Designing a minibinder against a HicB family protein

The target is a HicB family protein from Selenomonadaceae.

Target sequence: MTTKLMYPAVFHSEINGGYSVDFPDLLGCVTEGDTLSEAIDMAEDALGIYLYSLKKDRETYPEPSNPTDIKAEGRFFVVLIEYDEMAYVRMK

Starting binder sequence: GMLARARDAMDRGDADEIRRIFKDFLSKPLGIIDRRYAGDPKKVAETRAKNTSATAKMARDMLDSI

Predicted complex (target, then binder):
């Protein structure tokens, strides 16, 4: 059984058609994509890397914010991004 | 995504591919961080460092696994 954690990610549409993505609960967890599909894929990777680092440092994961409580400047929307722990099971 | 390709490279023992994938990934967020926290150089530096450290840590562990 895989562990399923989801964190809200804030997506901002860029002037030239892409998206920037940041996680309000995770300082430094930031990425981008040229399409919505790419930005979601990159957000999954960024989340995985960040949580992996916390686990390696023996830090607890921050509590995910409620997506309805999130505030951001300008035009934005929130996507829940899943952490797939199975992706890292082989690493020592 | 990029991590899926890195996992495939890990399964093949292809260290050069792993390094290439993570080199590309390291640079992507830096411009966003610089823009998001413009005017707060300490926050920019802290955020860049946290992002870079997390990425390098996973890359090292993948390389050590092959």
């Amino acid at each position: 059984m895989t562990t399923k954690l989801m964190y809200p990610a804030v997506f901002h549409s860029e002037i030239n058609g892409g998206y920037s993505v940041d996680f309000p609960d995770l300082l430094g967890c930031v990425t981008e994509g040229d399409t919505l599909s790419e930005a979601i894929d990159m957000a999954e990777d960024a989340l995985g890397i960040y949580l992996y680092s916390l686990k390696k440092d023996r830090e607890t994961y921050p509590e995910p914010s409620n997506p309805t409580d999130i505030k951001a400047e300008g035009r934005f929307f929130v996507v829940l991004i899943e952490y797939d722990e199975m992706a890292y099971v082989r690493m020592k | 995504g990029m991590l899926a390709r890195a996992r495939d490279a890990m399964d093949r023992g292809d260290a050069d591919e792993i390094r290439r994938i993570f080199k590309d990934f390291l640079s992507k967020p830096l411009g966003i961080i610089d823009r998001r926290y413009a005017g707060d150089p300490k926050k920019v530096a802290e955020t860049r460092a946290k992002n870079t450290s997390a990425t390098a840590k996973m890359a090292r562990d993948m390389l050590d696994s092959i």

All structures and outcomes described here are computed predictions, and none has been checked by experiment.

1. Problem: What does the edit Arg36→Lys, in the binder's second helix, do to the starting design? Solution: The calculation is indifferent, and the starting design remains the running best. Lysine keeps the salt bridge that arginine makes with target Asp22 and also packs against that residue. Either positive side chain seems to suit this acidic spot.

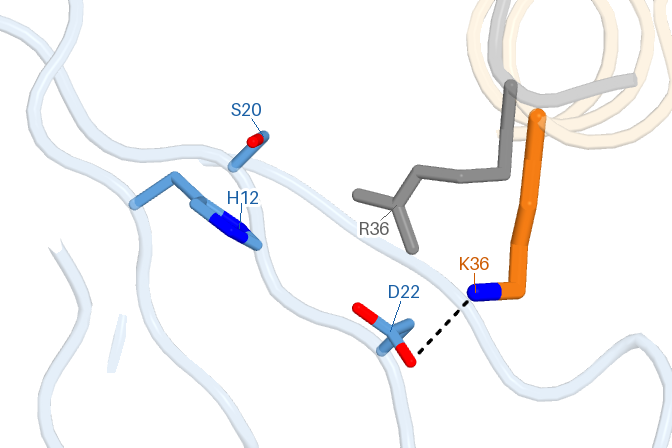
Arg36→Lys near target His12, Ser20 and Asp22, with the old side chain gray, the new one orange and target residues blue. Only one of the repeated predictions is pictured each time, with dashes for its possible hydrogen bonds; the discussion ignores those that don't recur across predictions.

2. Problem: What if Phe25→Gln accompanies Arg36→Lys in the second helix? Solution: The pair is favored by the calculation, and both edits enter the running best. Binder Phe25 lies against target Met42, Asp45, Ala46 and Ile49, whereas glutamine keeps only Ile49. Lys36 again pairs with target Asp22. Since the lysine alone makes no difference, the gain probably comes from position 25, where a bulky ring may fit poorly beside the charged target Asp45.

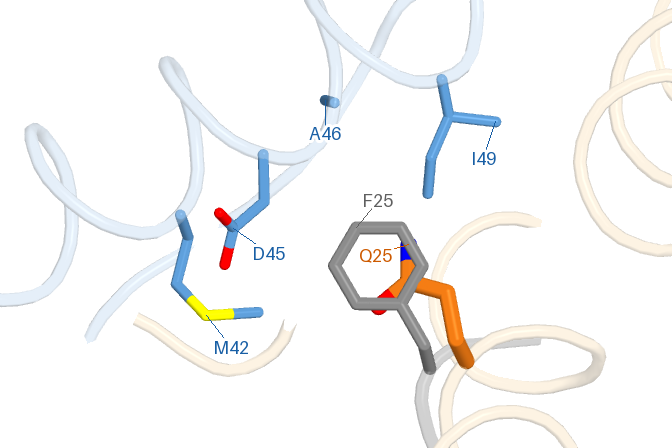
Phe25→Gln with target Met42, Asp45, Ala46 and Ile49.

3. Problem: How does a design fare with Asp11→Trp in the first helix and Asp61→Leu in the third? Solution: It is disfavored, and neither edit is kept. Trp11 gives up a salt bridge to target Arg90 and finds no lasting partner. Leu61 touches target Tyr52 and Met91 but cannot make aspartate's hydrogen bond to Tyr52 or salt bridge to Lys56. The lost polar pairings may explain the decline, though the two edits cannot be judged separately.

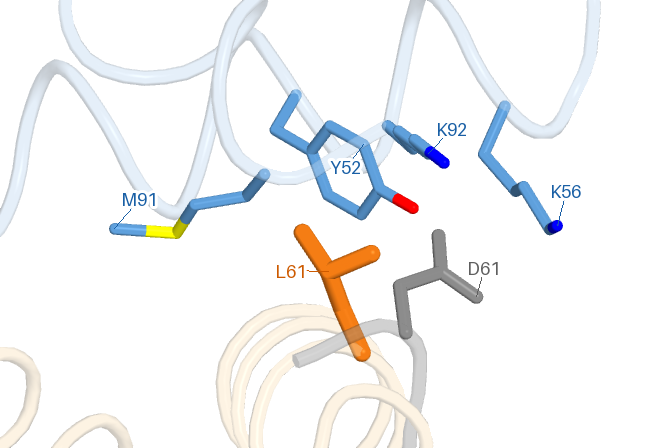
Asp61→Leu with target Tyr52, Lys56, Met91 and Lys92.

4. Problem: What follows from Glu46→Val in the third helix? Solution: The design comes out about level, so the running best stands. The glutamate only grazes target Leu27, and the shorter valine has no consistent contact. This position appears to contribute little to the interface.

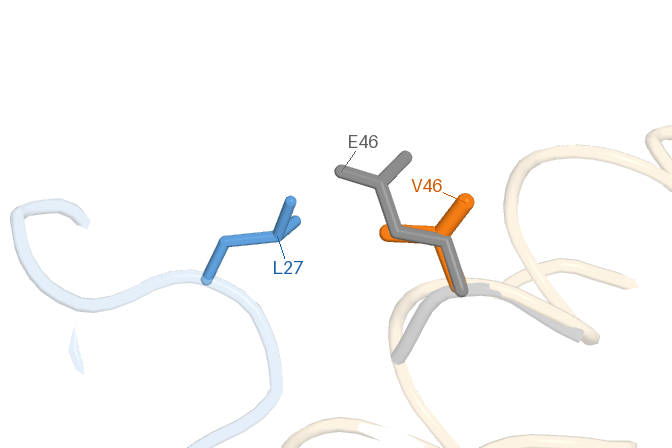
Glu46→Val beside target Leu27.

5. Problem: How do Met58→Ser and Asp61→Tyr work together in the third helix? Solution: The calculation disfavors them, and both are dropped. Binder Met58 nestles among target Ile49, Tyr52, Tyr88 and Met91, while serine instead hydrogen-bonds to the target backbone at Ile49 and Ser53. Binder Tyr61 gains a hydrogen bond to target Asp57 but loses aspartate's polar links to Tyr52 and Lys56. The new bonds may not repay those losses and the vacated hydrophobic patch, although neither edit is isolated.

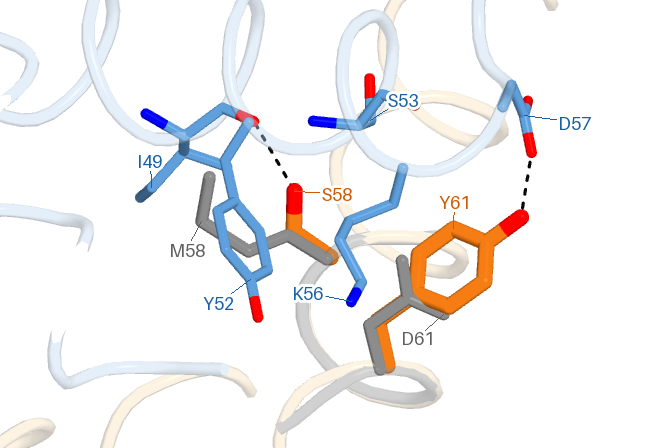
Asp61→Tyr and Met58→Ser with target Ile49, Tyr52, Ser53, Lys56 and Asp57, the old binder superimposed on the new pose.

6. Problem: What comes of pairing Gly1→His, at the binder's amino terminus, with Asp61→Phe? Solution: The calculation has no clear preference, and the running best is unchanged. Where glycine hardly meets the target, histidine hydrogen-bonds to its Asp41, Glu44 and Asp45. Phe61 trades aspartate's hydrogen bond and salt bridge for packing against target Tyr52, Met91 and Lys92. A gain at one site may offset a loss at the other.

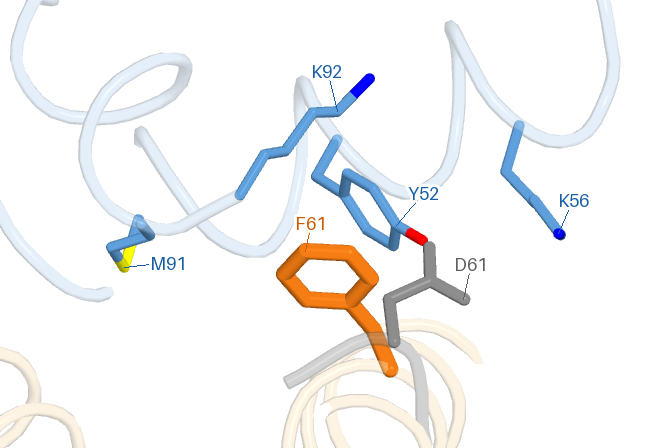
Asp61→Phe with target Tyr52, Lys56, Met91 and Lys92.

7. Problem: What is the effect of Pro29→Asp in the second helix? Solution: This edit is strongly favored by the calculation and joins the running best. Proline only brushes target Val30, whereas aspartate rests against it. Elsewhere, binder Met2 shifts its packing from target Asp45 to Met42. These modest changes do not explain so large a gain. Restoring the backbone amide hydrogen that proline lacks may steady the helix, and the short aspartate may also fit this spot particularly well.

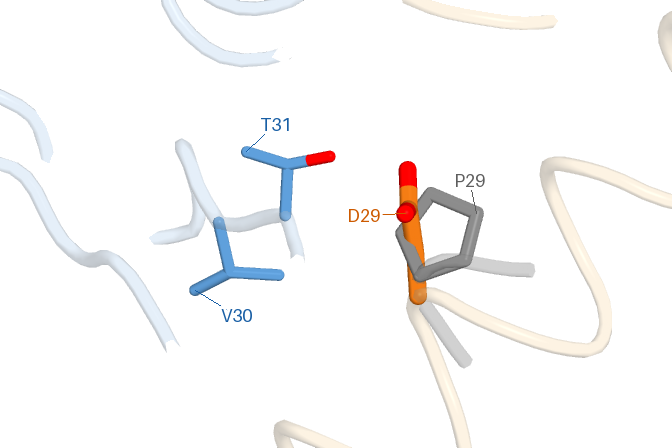
Pro29→Asp beside target Val30 and Thr31.

8. Problem: How does the second helix take Gln25→Met together with Lys28→Arg? Solution: The design is disfavored and set aside. In the running best, both binder residues sit at the fringe of the interface. Methionine now reaches target Ile49, and arginine hydrogen-bonds to target Thr31 and lies against Glu32, while binder Ser65 loses a hydrogen bond to the backbone of target Lys92. The contacts offer no clear explanation, and added contact evidently need not improve a design.

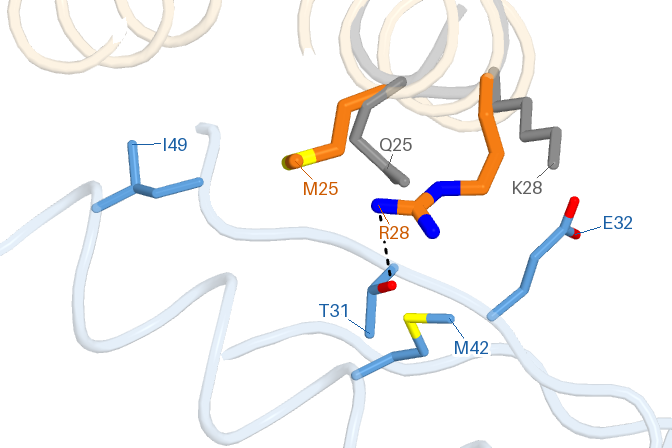
Lys28→Arg and Gln25→Met with target Thr31, Glu32, Met42 and Ile49.

9. Problem: What happens with Leu3→Met in the first helix and Asp29→Gln in the second? Solution: The calculation disfavors the combination, so the running best holds. Binder Leu3 fits against target Asp45, Ile49 and Tyr88, but methionine here retains only Tyr88 and loses the backbone hydrogen bond to Asp45. Gln29 exchanges packing on target Val30 for a hydrogen bond to its backbone. Either change could be responsible.

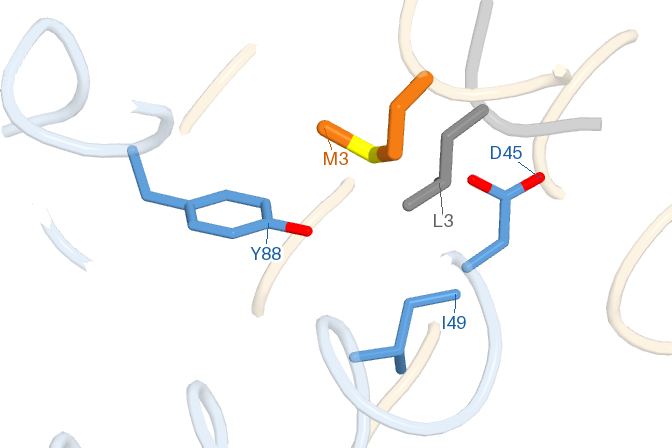
Leu3→Met with target Asp45, Ile49 and Tyr88.

10. Problem: What does Met2→Ser do at the start of the first helix? Solution: It is disfavored, and methionine stays. The backbone hydrogen bond to target Asp45 survives, but the small, polar serine no longer packs against target Met42. With no other contacts changing, that hydrophobic pairing is the likely value of binder Met2.

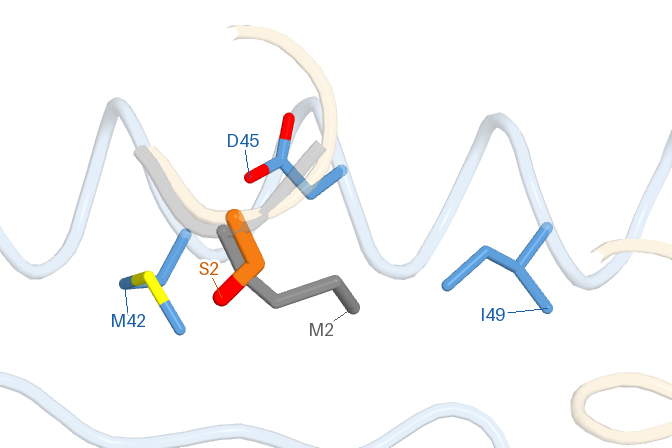
Met2→Ser with target Met42, Asp45 and Ile49.

11. Problem: Where does a design with Leu3→Ala and Asp29→Glu stand? Solution: It is strongly disfavored by the calculation and discarded. The binder cannot be placed reliably on the target, so there are no new contacts to interpret. Alanine is probably too small to fill leucine's place against target Asp45, Ile49 and Tyr88, but the longer acid near target Val30 may share the blame.

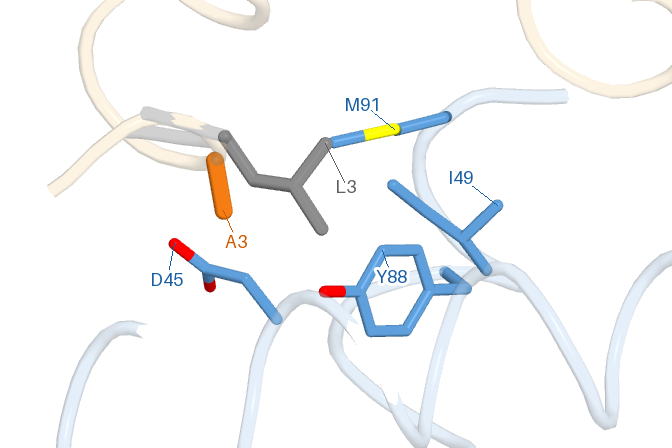
Leu3→Ala with target Asp45, Ile49, Tyr88 and Met91.

12. Problem: How does Ile32→Lys, in the second helix, compare with the running best? Solution: The calculation disfavors it by a wide margin, and isoleucine is retained. Binder Ile32 lies across a target strand at Val30, Thr31 and Glu32. Lysine touches target Ser20, Val30 and Thr31 but forms no salt bridge with Glu32. Binder Leu3 also parts from target Ile49, and binder Asp29 from target Val30. A branched hydrophobic side chain seems to seat the binder better than a flexible, charged one.

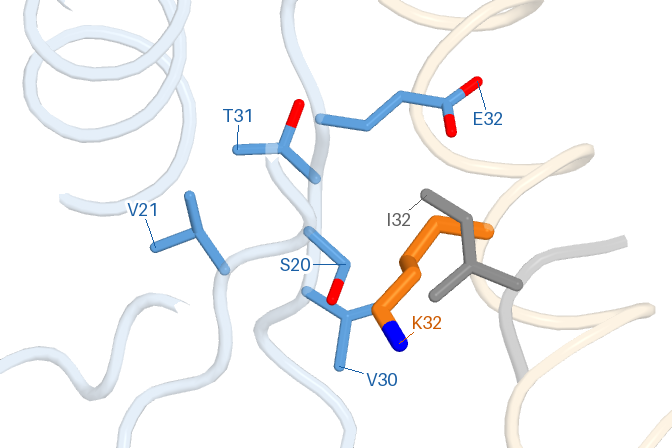
Ile32→Lys with target Ser20, Val21, Val30, Thr31 and Glu32.

13. Problem: What results when Leu3→Met is combined with Lys36→Glu? Solution: The design is neither favored nor disfavored, and the edits are not carried forward. This time methionine reproduces leucine's contacts with target Asp45, Ile49 and Tyr88, which hints that Asp29→Gln plays a part in design 9. Glu36 replaces the salt bridge to target Asp22 with a like-charge approach. That bridge may matter little, or new contacts, such as binder Met10 with target Met91, may compensate.

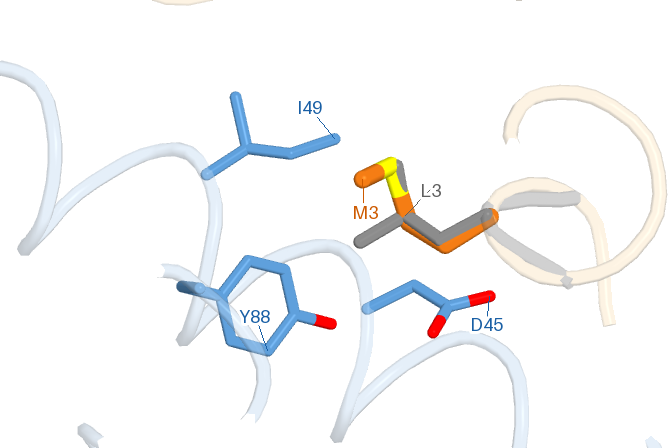
Leu3→Met beside target Asp45, Ile49 and Tyr88.

14. Problem: What does Ala54→Pro do in the third helix? Solution: The calculation rates it about equal, leaving the running best as it is. Alanine skims target Ile49, Tyr50 and Ser53, and proline presses more closely against them. The extra packing may be cancelled by the strain that proline usually brings to a helix.

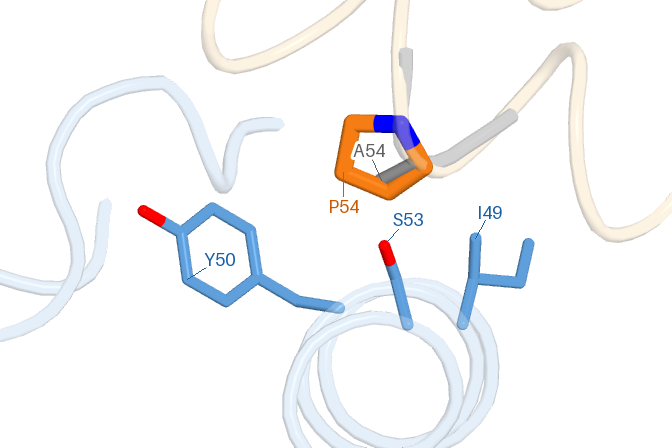
Ala54→Pro with target Ile49, Tyr50 and Ser53.

15. Problem: How does the first helix fare with Leu3→Asn? Solution: The edit is heavily disfavored, so leucine remains. Asparagine still touches target Asp45 and Ile49 and adds hydrogen bonds to Asp45 and Tyr88, but it loses leucine's packing against the Tyr88 ring. As the side chains are similar in size, the result suggests that this site needs hydrophobic surface, for which hydrogen bonds are a poor substitute.

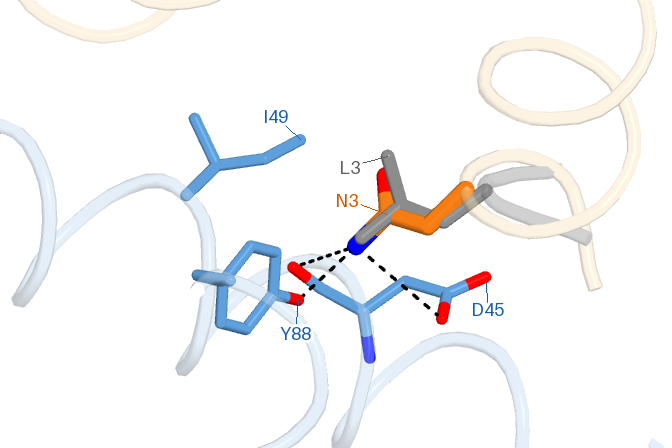
Leu3→Asn with target Asp45, Ile49 and Tyr88.

16. Problem: What is the outcome of Lys57→Gln in the third helix? Solution: It is a near tie, and the running best keeps its lysine. Binder Lys57 hydrogen-bonds to target Ser53 and forms a salt bridge with target Asp57, whereas glutamine leans on target Tyr52 and Lys56. These polar links appear replaceable, perhaps because water competes for them.

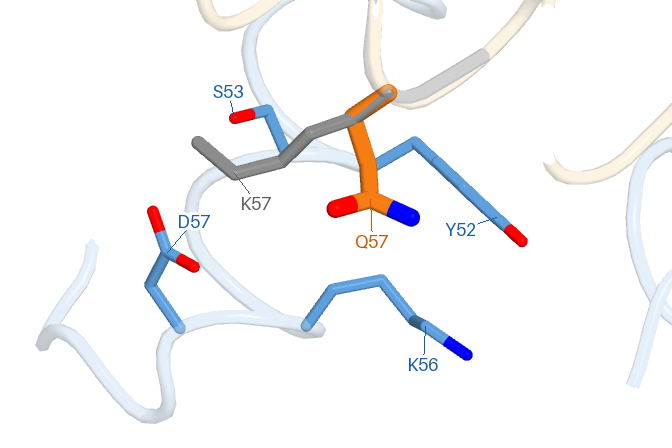
Lys57→Gln with target Tyr52, Ser53, Lys56 and Asp57.

17. Problem: What do Asp29→Glu and Glu46→Leu do together? Solution: They are disfavored by the calculation, and neither is adopted. Glu29 loses aspartate's firm contact with target Val30 and only grazes Val30, Thr31 and Ala46. Binder Leu46 meets target Leu27, as the glutamate it replaces does in the running best. Given the indifference to valine at binder position 46 in design 4, position 29 is the likelier cause, though it is not isolated here.

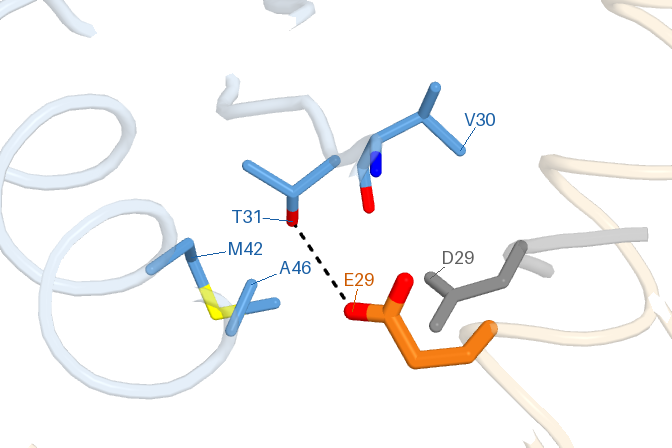
Asp29→Glu with target Val30, Thr31, Met42 and Ala46.

18. Problem: What comes of Thr47→Ala in the third helix? Solution: The calculation favors it, and it enters the running best. Alanine keeps threonine's contact with target Leu27, while binder Ile33, Tyr37 and Ala54 gain packing against target Gly28, Leu27 and Ile49, respectively. A smaller residue that suits a helix may let the binder settle closer around this target loop.

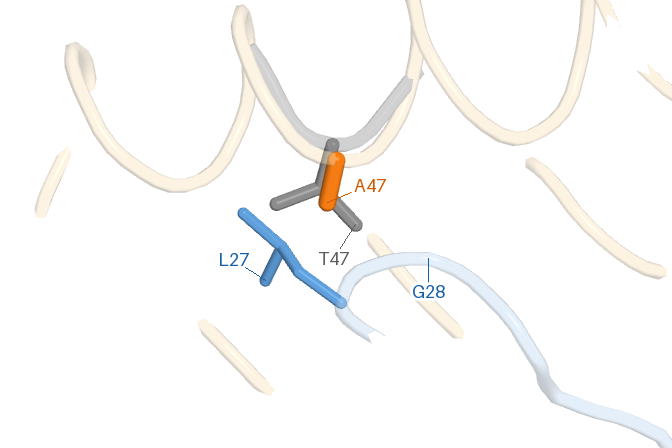
Thr47→Ala beside target Leu27 and Gly28.

The best design overall is design 18, which carries Phe25→Gln, Pro29→Asp, Arg36→Lys and Thr47→Ala. It is strongly favored over the start, and its interface is predicted with confidence.

Final binder sequence: GMLARARDAMDRGDADEIRRIFKDQLSKDLGIIDRKYAGDPKKVAEARAKNTSATAKMARDMLDSI

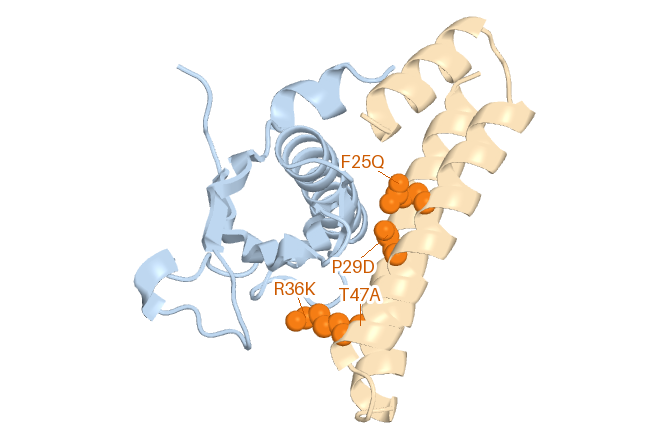
The whole final complex, with the target pale blue, the binder pale orange and side chains that differ from the start as orange spheres.

What does this target want from a binder? The predictions favor hydrophobic anchors, most clearly binder Leu3 against target Ile49 and Tyr88, and binder Ile32 on the target strand around Val30. Binder Met2 adds packing on target Met42, and methionine can sometimes stand in at position 3. Paired edits give more tentative support to keeping binder Met58 in its hydrophobic patch and binder Asp61 beside target Tyr52 and Lys56.

Around these anchors, the predictions favor glutamine over phenylalanine at binder position 25, the short aspartate at 29 and the small alanine at 47, while positions 36, 46, 54 and 57 look tolerant of the edits tried. They weigh against small or polar residues at 2 and 3, proline at 29 and lysine at 32, and less certainly against glutamine or glutamate at 29. Here, extra hydrogen bonds are not predicted to make up for a lost hydrophobic anchor.